Interviewer: The site offers a binder strands with polar backbone edges, flanking helices, and a mix of aromatic and charged side chains. How do you cover its greasy parts without stranding polar groups away from water? The target is an actinomycete protein of the polyketide cyclase / dehydrase and lipid transport family.

Target sequence: MSTIQVADQTFVAAQPVRVGAAVAAPNRWRQWWPDLSLEVREDRAEQGIRWAVSGALTGTMEVWLEPALDGVILHYFLHAEPTGAFDSRKVLELNRIRRVAGKKMSFEIKGELEAGRKPGEPVG

Starting nanobody: QVQLQESGGGLVQAGGSLRLSCAASGGTLSRYTVGWFRQAPGKEREFVAASYLRPDLTYYADSVRGRFTISRDNAKNTVYLEMNSLKPEDTAVYYCAAARFLYNGIDGEESFAFWGQGTQVTVSS

Co-folded model of the target and the binder:
């Protein structure tokens, strides 16, 4: 059981392969998670991506893409421990901060892919 | 639409254990996030634990970490809450709830559209 336990869902009206490509673009990760270092454990393309996490947290992070309706449910997971000492009285706030960061990533992808972009246009 | 029924509540001594069950009918729990919430007299309802639709993903409030275990048995369409090392502070009505889509994170009750009627847990000192 991890101190940081994030699970969240965002619907994206886009094909899974396009959502997967957007999440897996490494030039975006520092913008979304500036205090983390991410090592790809598994790139599942249209099914999502899994990372090992280091830096401010140590653990795992994952996006799982579930086909639904005419799009995809983007499931975001983070299971990690703060690296080094942390104030255990602030565990709820730490979890909130990480949930917000994951939701921001999800909404940016949603906004970009739902903005009427033509098929085949580059992400980003 | 899914209907939820809790069972397994009762009176127990401090330090004791109980196992709550949440059985579903009219729908398949494997497609839902299932959570347990509790409400003590005079207090707001609070998050206890949740089982994501991927059953290896479980979540707990800080107050119950290490003492409570949520599990699911999709073949029986049932979710369980095993409560160990019970304290008088755990006294509450426990509700099972299900969410098809999470808007406010896994501990946000607003996402949970389907609720059981609750089961009383009383922990005596």
């Amino acid at each position: 059981m991890s101190t940081i336990q994030v699970a969240d869902q965002t619907f994206v009206a886009a094909q899974p392969v396009r959502v997967g490509a957007a999440v897996a673009a490494p030039n975006r990760w520092r913008q979304w998670w500036p205090d983390l270092s991410l090592e790809v454990r598994e790139d599942r393309a249209e099914q999502g991506i899994r990372w090992a996490v280091s830096g401010a947290l140590t653990g795992t992070m994952e996006v799982w893409l579930e086909p639904a309706l005419d799009g995809v449910i983007l499931h975001y997971f983070l299971h990690a421990e703060p690296t080094g000492a942390f104030d255990s009285r602030k565990v709820l706030e730490l979890n909130r901060i990480r949930r917000v960061a994951g939701k921001k990533m999800s909404f940016e992808i949603k906004g970009e892919l739902e903005a009427g972009r033509k098929p085949g246009e580059p992400v980003g | 639409q899914v209907q939820l029924q809790e069972s397994g509540g009762g009176l127990v001594q401090a330090g004791g254990s109980l196992r709550l069950s949440c059985a579903a009918s009219g729908g398949t729990l494997s497609r839902y996030t299932v959570g347990w919430f509790r409400q003590a007299p005079g207090k707001e309802r609070e998050f206890v634990a949740a089982s994501y639709l991927r059953p290896d993903l479980t979540y707990y409030a800080d107050s119950v970490r290490g003492r409570f275990t949520i599990s699911r048995d999709n073949a029986k369409n049932t979710v369980y809450l095993e409560m160990n090392s019970l304290k008088p502070e755990d006294t509450a009505v426990y509700y099972c709830a299900a969410a098809r889509f999470l808007y406010n994170g896994i501990d946000g009750e607003e996402s949970f559209a389907f609720w059981g009627q609750g089961t009383q847990v009383t922990v005596s000192s």

Designer: Every structure and binding effect we discuss is computed, not measured. The starting nanobody has no reliable predicted pose. Replacements are always in the binder, numbered sequentially rather than by an antibody scheme, and each mutant is compared with the parent, the best design so far.

Interviewer: Would N104W+D107H change how the nanobody binds?

Designer: Yes, predicted binding is far stronger, and this becomes the parent. A defined pose appears, with CDR3's Trp104 against the target's Phe107 and its His107 hydrogen-bonding to the backbone of the target's Gln5. Added aromatic surface and a lost negative charge may both help, but their shares can't be separated.

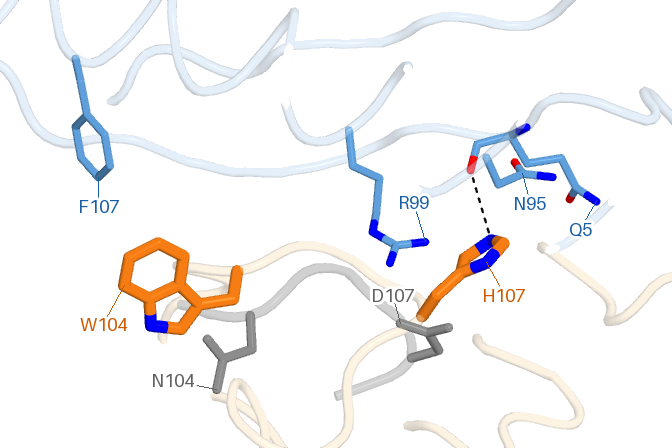
N104W+D107H near target Gln5 and Phe107, with old side chains gray, new ones orange and target residues blue. In every panel, a dashed line is a polar contact in that particular model; some don't hold up in repeat predictions, and the text doesn't count them.

Interviewer: Is Y59R+F101L an improvement on that parent?

Designer: No, it's a large predicted step backward, with no dependable pose. In the parent, CDR2's Tyr59 rests on target Gln5 and Ala7 and hydrogen-bonds to His79, while CDR3's Phe101 covers target Gln9, Thr10, Phe11 and Ile73. Both flat rings go at once, so either loss could be responsible.

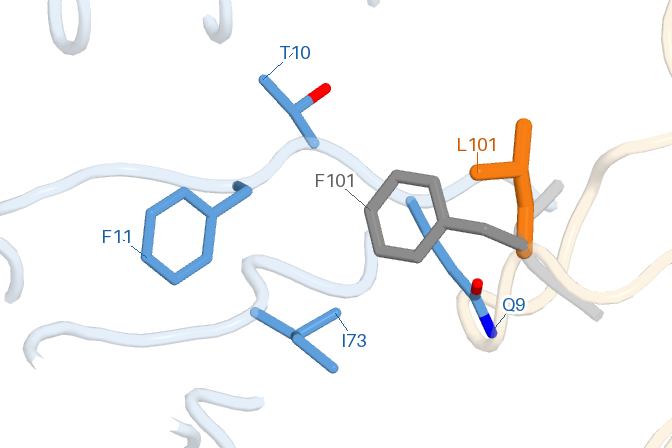
F101L on the parent's pose, near target Gln9, Thr10, Phe11 and Ile73.

Interviewer: Does Y59W+Y103L+G105P do anything to binding?

Designer: Yes, it weakens predicted binding sharply, and the pose becomes uncertain. Tryptophan lacks Tyr59's hydroxyl, and proline constrains CDR3 where Gly105 brushes target Ala7 and Asp8. Binder Tyr103 bonds to target Lys103 through its backbone, which leucine could also do, making the other two likelier suspects.

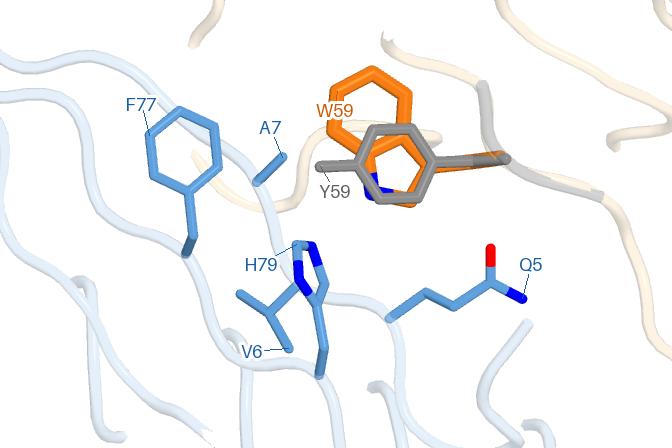
Y59W on the parent's pose, near target Gln5, Ala7 and His79.

Interviewer: Is P55N+Y59F+I106L a gain or a loss?

Designer: Seemingly a heavy loss, and the prediction settles on no pose. CDR2's Pro55 lies against target Trp64 and Phe77, a surface probably less suited to polar asparagine. Phe59 cannot make tyrosine's hydrogen bond, and leucine might disturb the backbone pairing of binder Ile106 with target Ala7. Any could contribute.

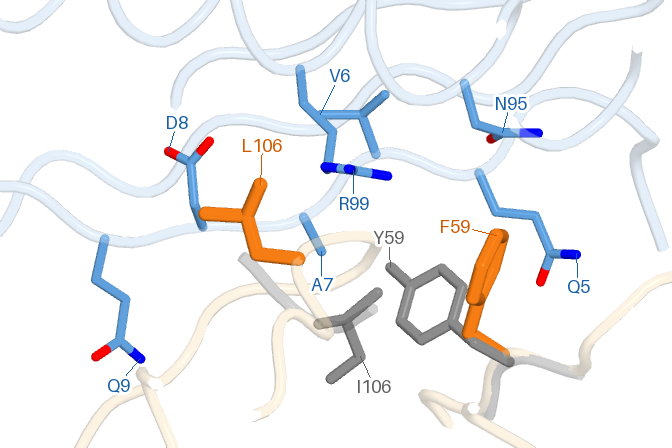
Y59F+I106L on the parent's pose, near target Gln5, Ala7 and Asp8.

Interviewer: Would L57F bind any differently from the parent?

Designer: Yes, more strongly in the prediction, so it is carried forward. CDR2's Leu57 touches only target Phe77, whereas phenylalanine reaches His79 too. The broader ring probably covers these two aromatic neighbors better. Binder His107 also gains packing against target Gln5.

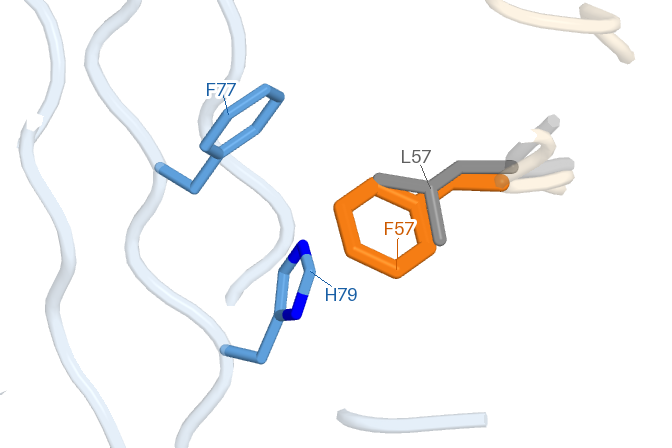
L57F beside target Phe77 and His79.

Interviewer: Does F57L+F101Y+Y103E improve on the new parent?

Designer: No, it is predicted to be much worse, without a trustworthy pose. It undoes the Phe57 gain, adds a hydroxyl near target Phe11 and Ile73, and puts a charge where binder Tyr103 meets target Phe107. An earlier parent holds a pose with Leu57, so the reversal alone seems insufficient.

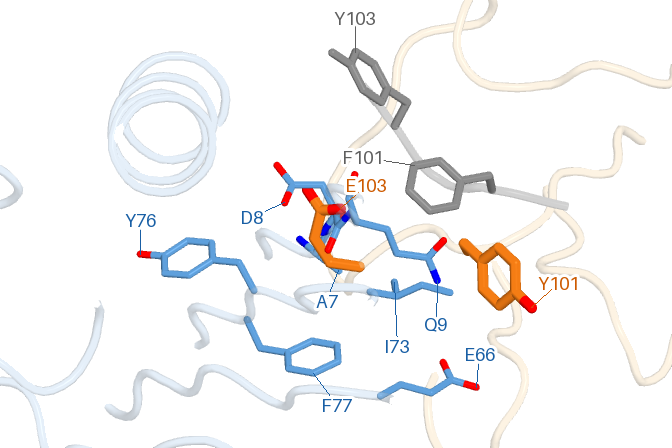
F101Y+Y103E on the parent's pose, near target Gln9 and Ile73.

Interviewer: Does R54H+Y103L affect binding at all?

Designer: Yes, it weakens modelled binding. CDR2's His54 still lies on target Trp64 but loses arginine's salt bridge to Glu66. Binder Leu103 keeps the backbone bond to target Lys103 but leaves Phe107. New packing, of binder Leu102 on target Asp8 and binder Trp104 on target Phe107, apparently doesn't compensate.

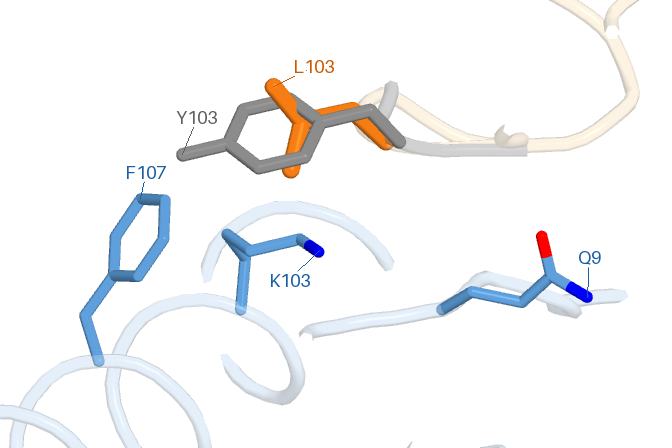
Y103L near target Gln9, Lys103 and Phe107.

Interviewer: And G105F, gain or loss?

Designer: A large predicted loss, leaving no credible pose. Binder Gly105 only grazes target Ala7, Asp8 and Arg99, which might look like an invitation to add bulk. I infer that there is little room, or that the loop needs glycine's backbone freedom.

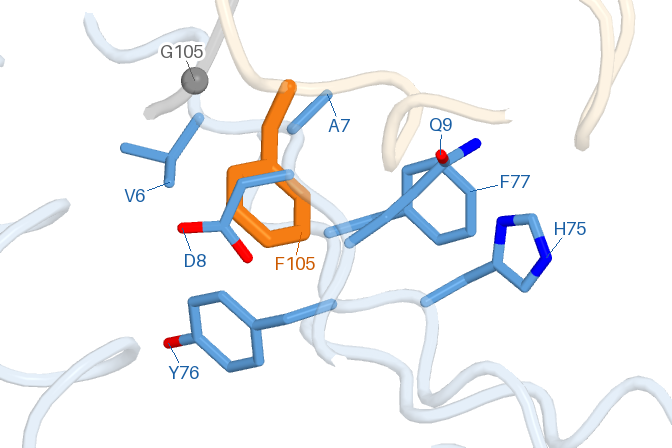
G105F on the parent's pose, near target Ala7, Asp8 and Gln9.

Interviewer: Would R54H+G108S change binding?

Designer: No, the prediction is essentially unchanged, and the parent stays. Binder His54 again keeps target Trp64 and gives up Glu66. CDR3 position 108 makes no lasting contact as glycine or serine, and binder His107 slips off target Asn95. The salt bridge looks dispensable, unless serine somehow offsets its loss.

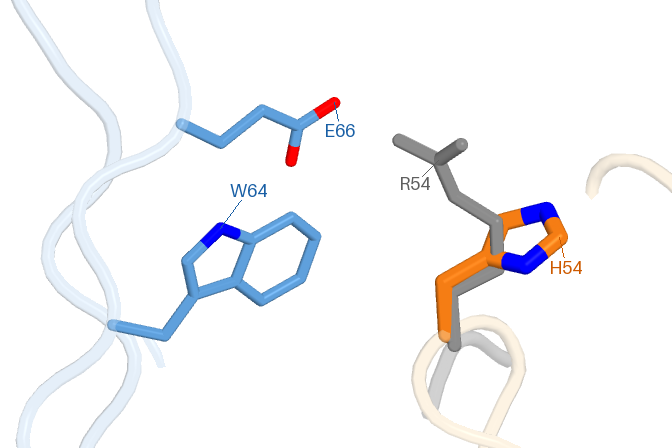
R54H near target Trp64 and Glu66.

Interviewer: Is Y52R+F101G an improvement?

Designer: No, it's a major predicted setback, with the pose unresolved. CDR2's Tyr52 sits on target Ala7, His75 and Phe77 and hydrogen-bonds to Gln9 and His75. Flexible, charged arginine is probably a poor stand-in, and glycine removes the whole side chain by which binder Phe101 covers its patch.

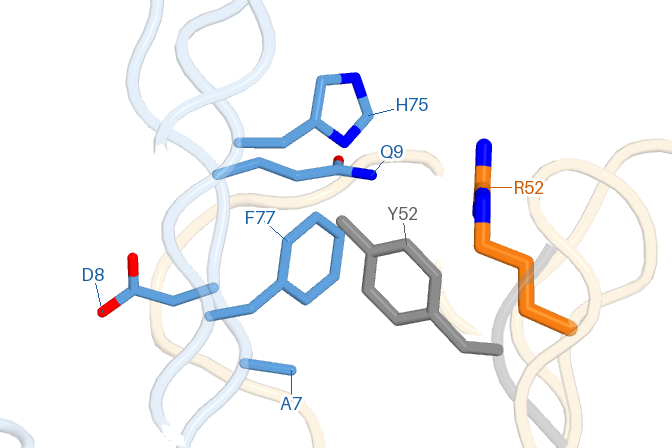
Y52R on the parent's pose, near target Ala7, Gln9, His75 and Phe77.

Interviewer: Does L102H do anything?

Designer: Yes, predicted binding falls steeply and the pose is no longer reliable. CDR3's Leu102 packs against target Gln9 and hydrogen-bonds to it through the backbone, including a main-chain pairing. Histidine has the same backbone atoms, so its polar ring presumably fits badly or shifts them out of alignment.

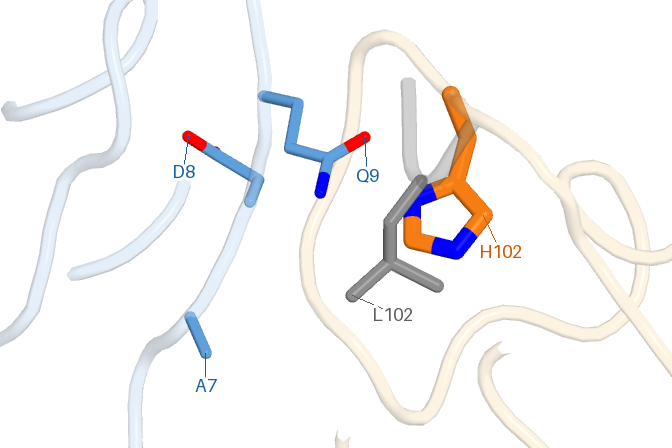
L102H on the parent's pose, near target Ala7, Asp8 and Gln9.

Interviewer: Which way does Y52D go?

Designer: Toward a severe predicted loss, with no convincing pose. This isolates binder Tyr52. Aspartate can accept hydrogen bonds, but it is probably too short to reach target Gln9 and His75 in the same way, and it puts a charge where a ring covered Ala7 and Phe77.

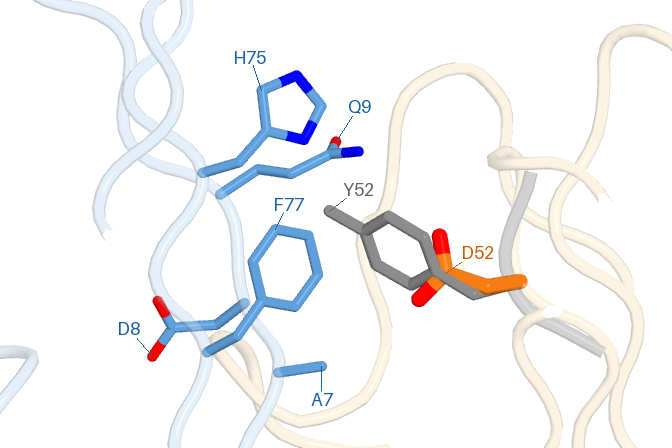
Y52D on the parent's pose, near target Ala7, Gln9, His75 and Phe77.

Interviewer: Would L53S+R54H+Y103L bind differently from the parent?

Designer: Yes, more strongly as modelled, and it becomes the parent. CDR2's Leu53 has no persistent contact, while Ser53 just reaches target Gln9. Binder His54 keeps Trp64 without the salt bridge, and binder Leu103 retains both target Lys103 and Phe107. Binder Tyr52 gains packing on target Gln9 and binder Trp104 on Phe107, though binder His107 loses its packing on Gln5 and Asn95.

Since R54H+Y103L alone is predicted to be weaker, L53S makes the difference in this combination. Its own faint contact hardly explains that; perhaps the smaller side chain lets the loops settle.

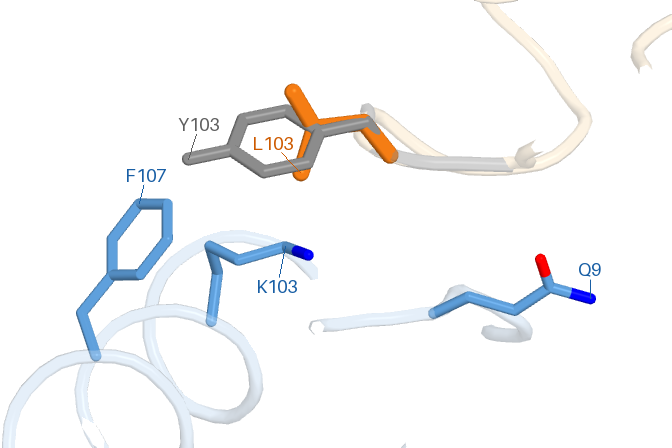
Y103L near target Gln9, Lys103 and Phe107.

Interviewer: Is L102N+G105M+I106L an improvement on that?

Designer: No, it's far behind in the prediction and lacks a firm pose. Binder Leu102 and Ile106 pair with the backbone of target Gln9 and Ala7, with Gly105 between them. Earlier single replacements at 102 and 105 also fare badly, so those are plausible causes; I106L is never seen alone.

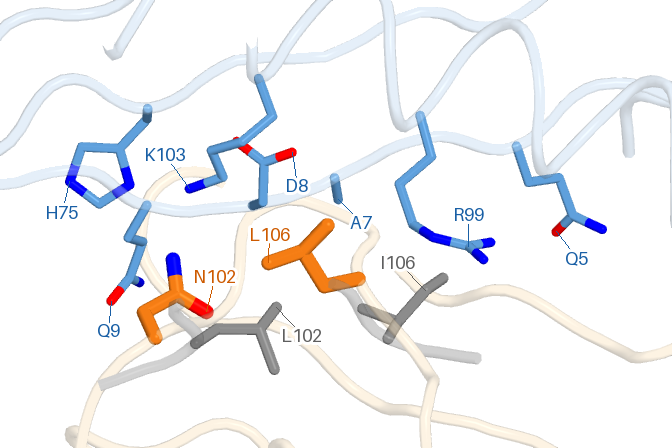
L102N+I106L on the parent's pose, near target Ala7, Asp8 and Gln9.

Interviewer: Does L103N do anything to binding?

Designer: Not really, it's predicted to be neutral, so leucine stays. Binder Asn103 keeps the backbone bond to target Lys103, but both it and binder Trp104 lose target Phe107. Binder Gly105 gains a backbone bond to target Asp8, and binder His107 trades its hydrogen bond for packing on target Gln5 and Asn95. These shifts may cancel.

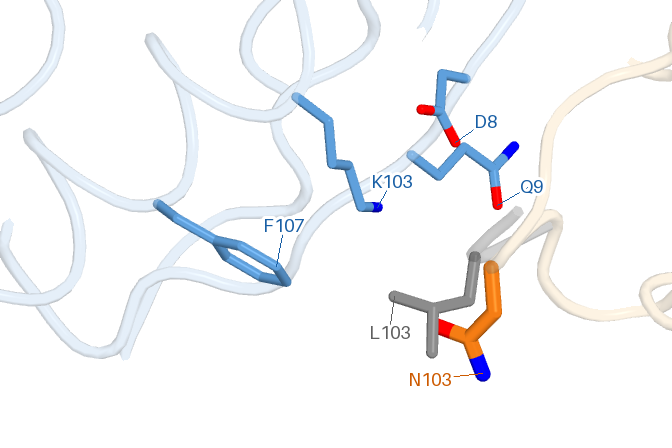
L103N near target Asp8, Gln9, Lys103 and Phe107.

Interviewer: Which design comes out best overall?

Designer: The one carrying L53S+R54H+L57F+Y103L+N104W+D107H, with a confident modelled interface and far better predicted binding than the start.

Final nanobody: QVQLQESGGGLVQAGGSLRLSCAASGGTLSRYTVGWFRQAPGKEREFVAASYSHPDFTYYADSVRGRFTISRDNAKNTVYLEMNSLKPEDTAVYYCAAARFLLWGIHGEESFAFWGQGTQVTVSS

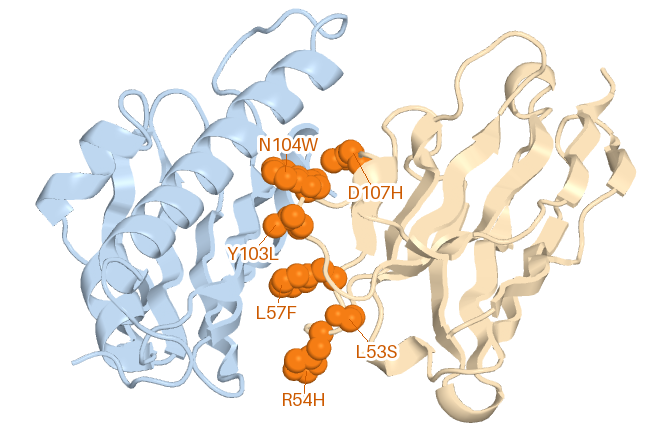
The final complex, target pale blue and binder pale orange, with side chains that differ from the start as orange spheres.

Interviewer: What does this target want from a binder?

Designer: The predictions favor rings over its strands. In CDR2, that means Tyr52 at target Gln9, His75 and Phe77, Phe57 across Phe77 and His79, and Tyr59 bonding to His79, with His54 and Pro55 against Trp64. Serine suits binder position 53, at least alongside His54 and Leu103. The framework's Tyr60 and Arg65 meet the target's N terminus.

In CDR3, they favor Leu102 and Ile106 pairing with the backbone of target Gln9 and Ala7, glycine at 105, and Phe101 over target Phe11 and Ile73. Binder Trp104 and His107, which help as a pair, reach target Phe107 and Gln5. Binder position 103 is more forgiving, keeping its backbone bond as tyrosine, leucine or asparagine.

They disfavor charge in place of binder Tyr52, bulk at 105 and polar side chains at 102. Replacing binder Tyr59 or Phe101 also looks risky, though that evidence comes only from combined replacements.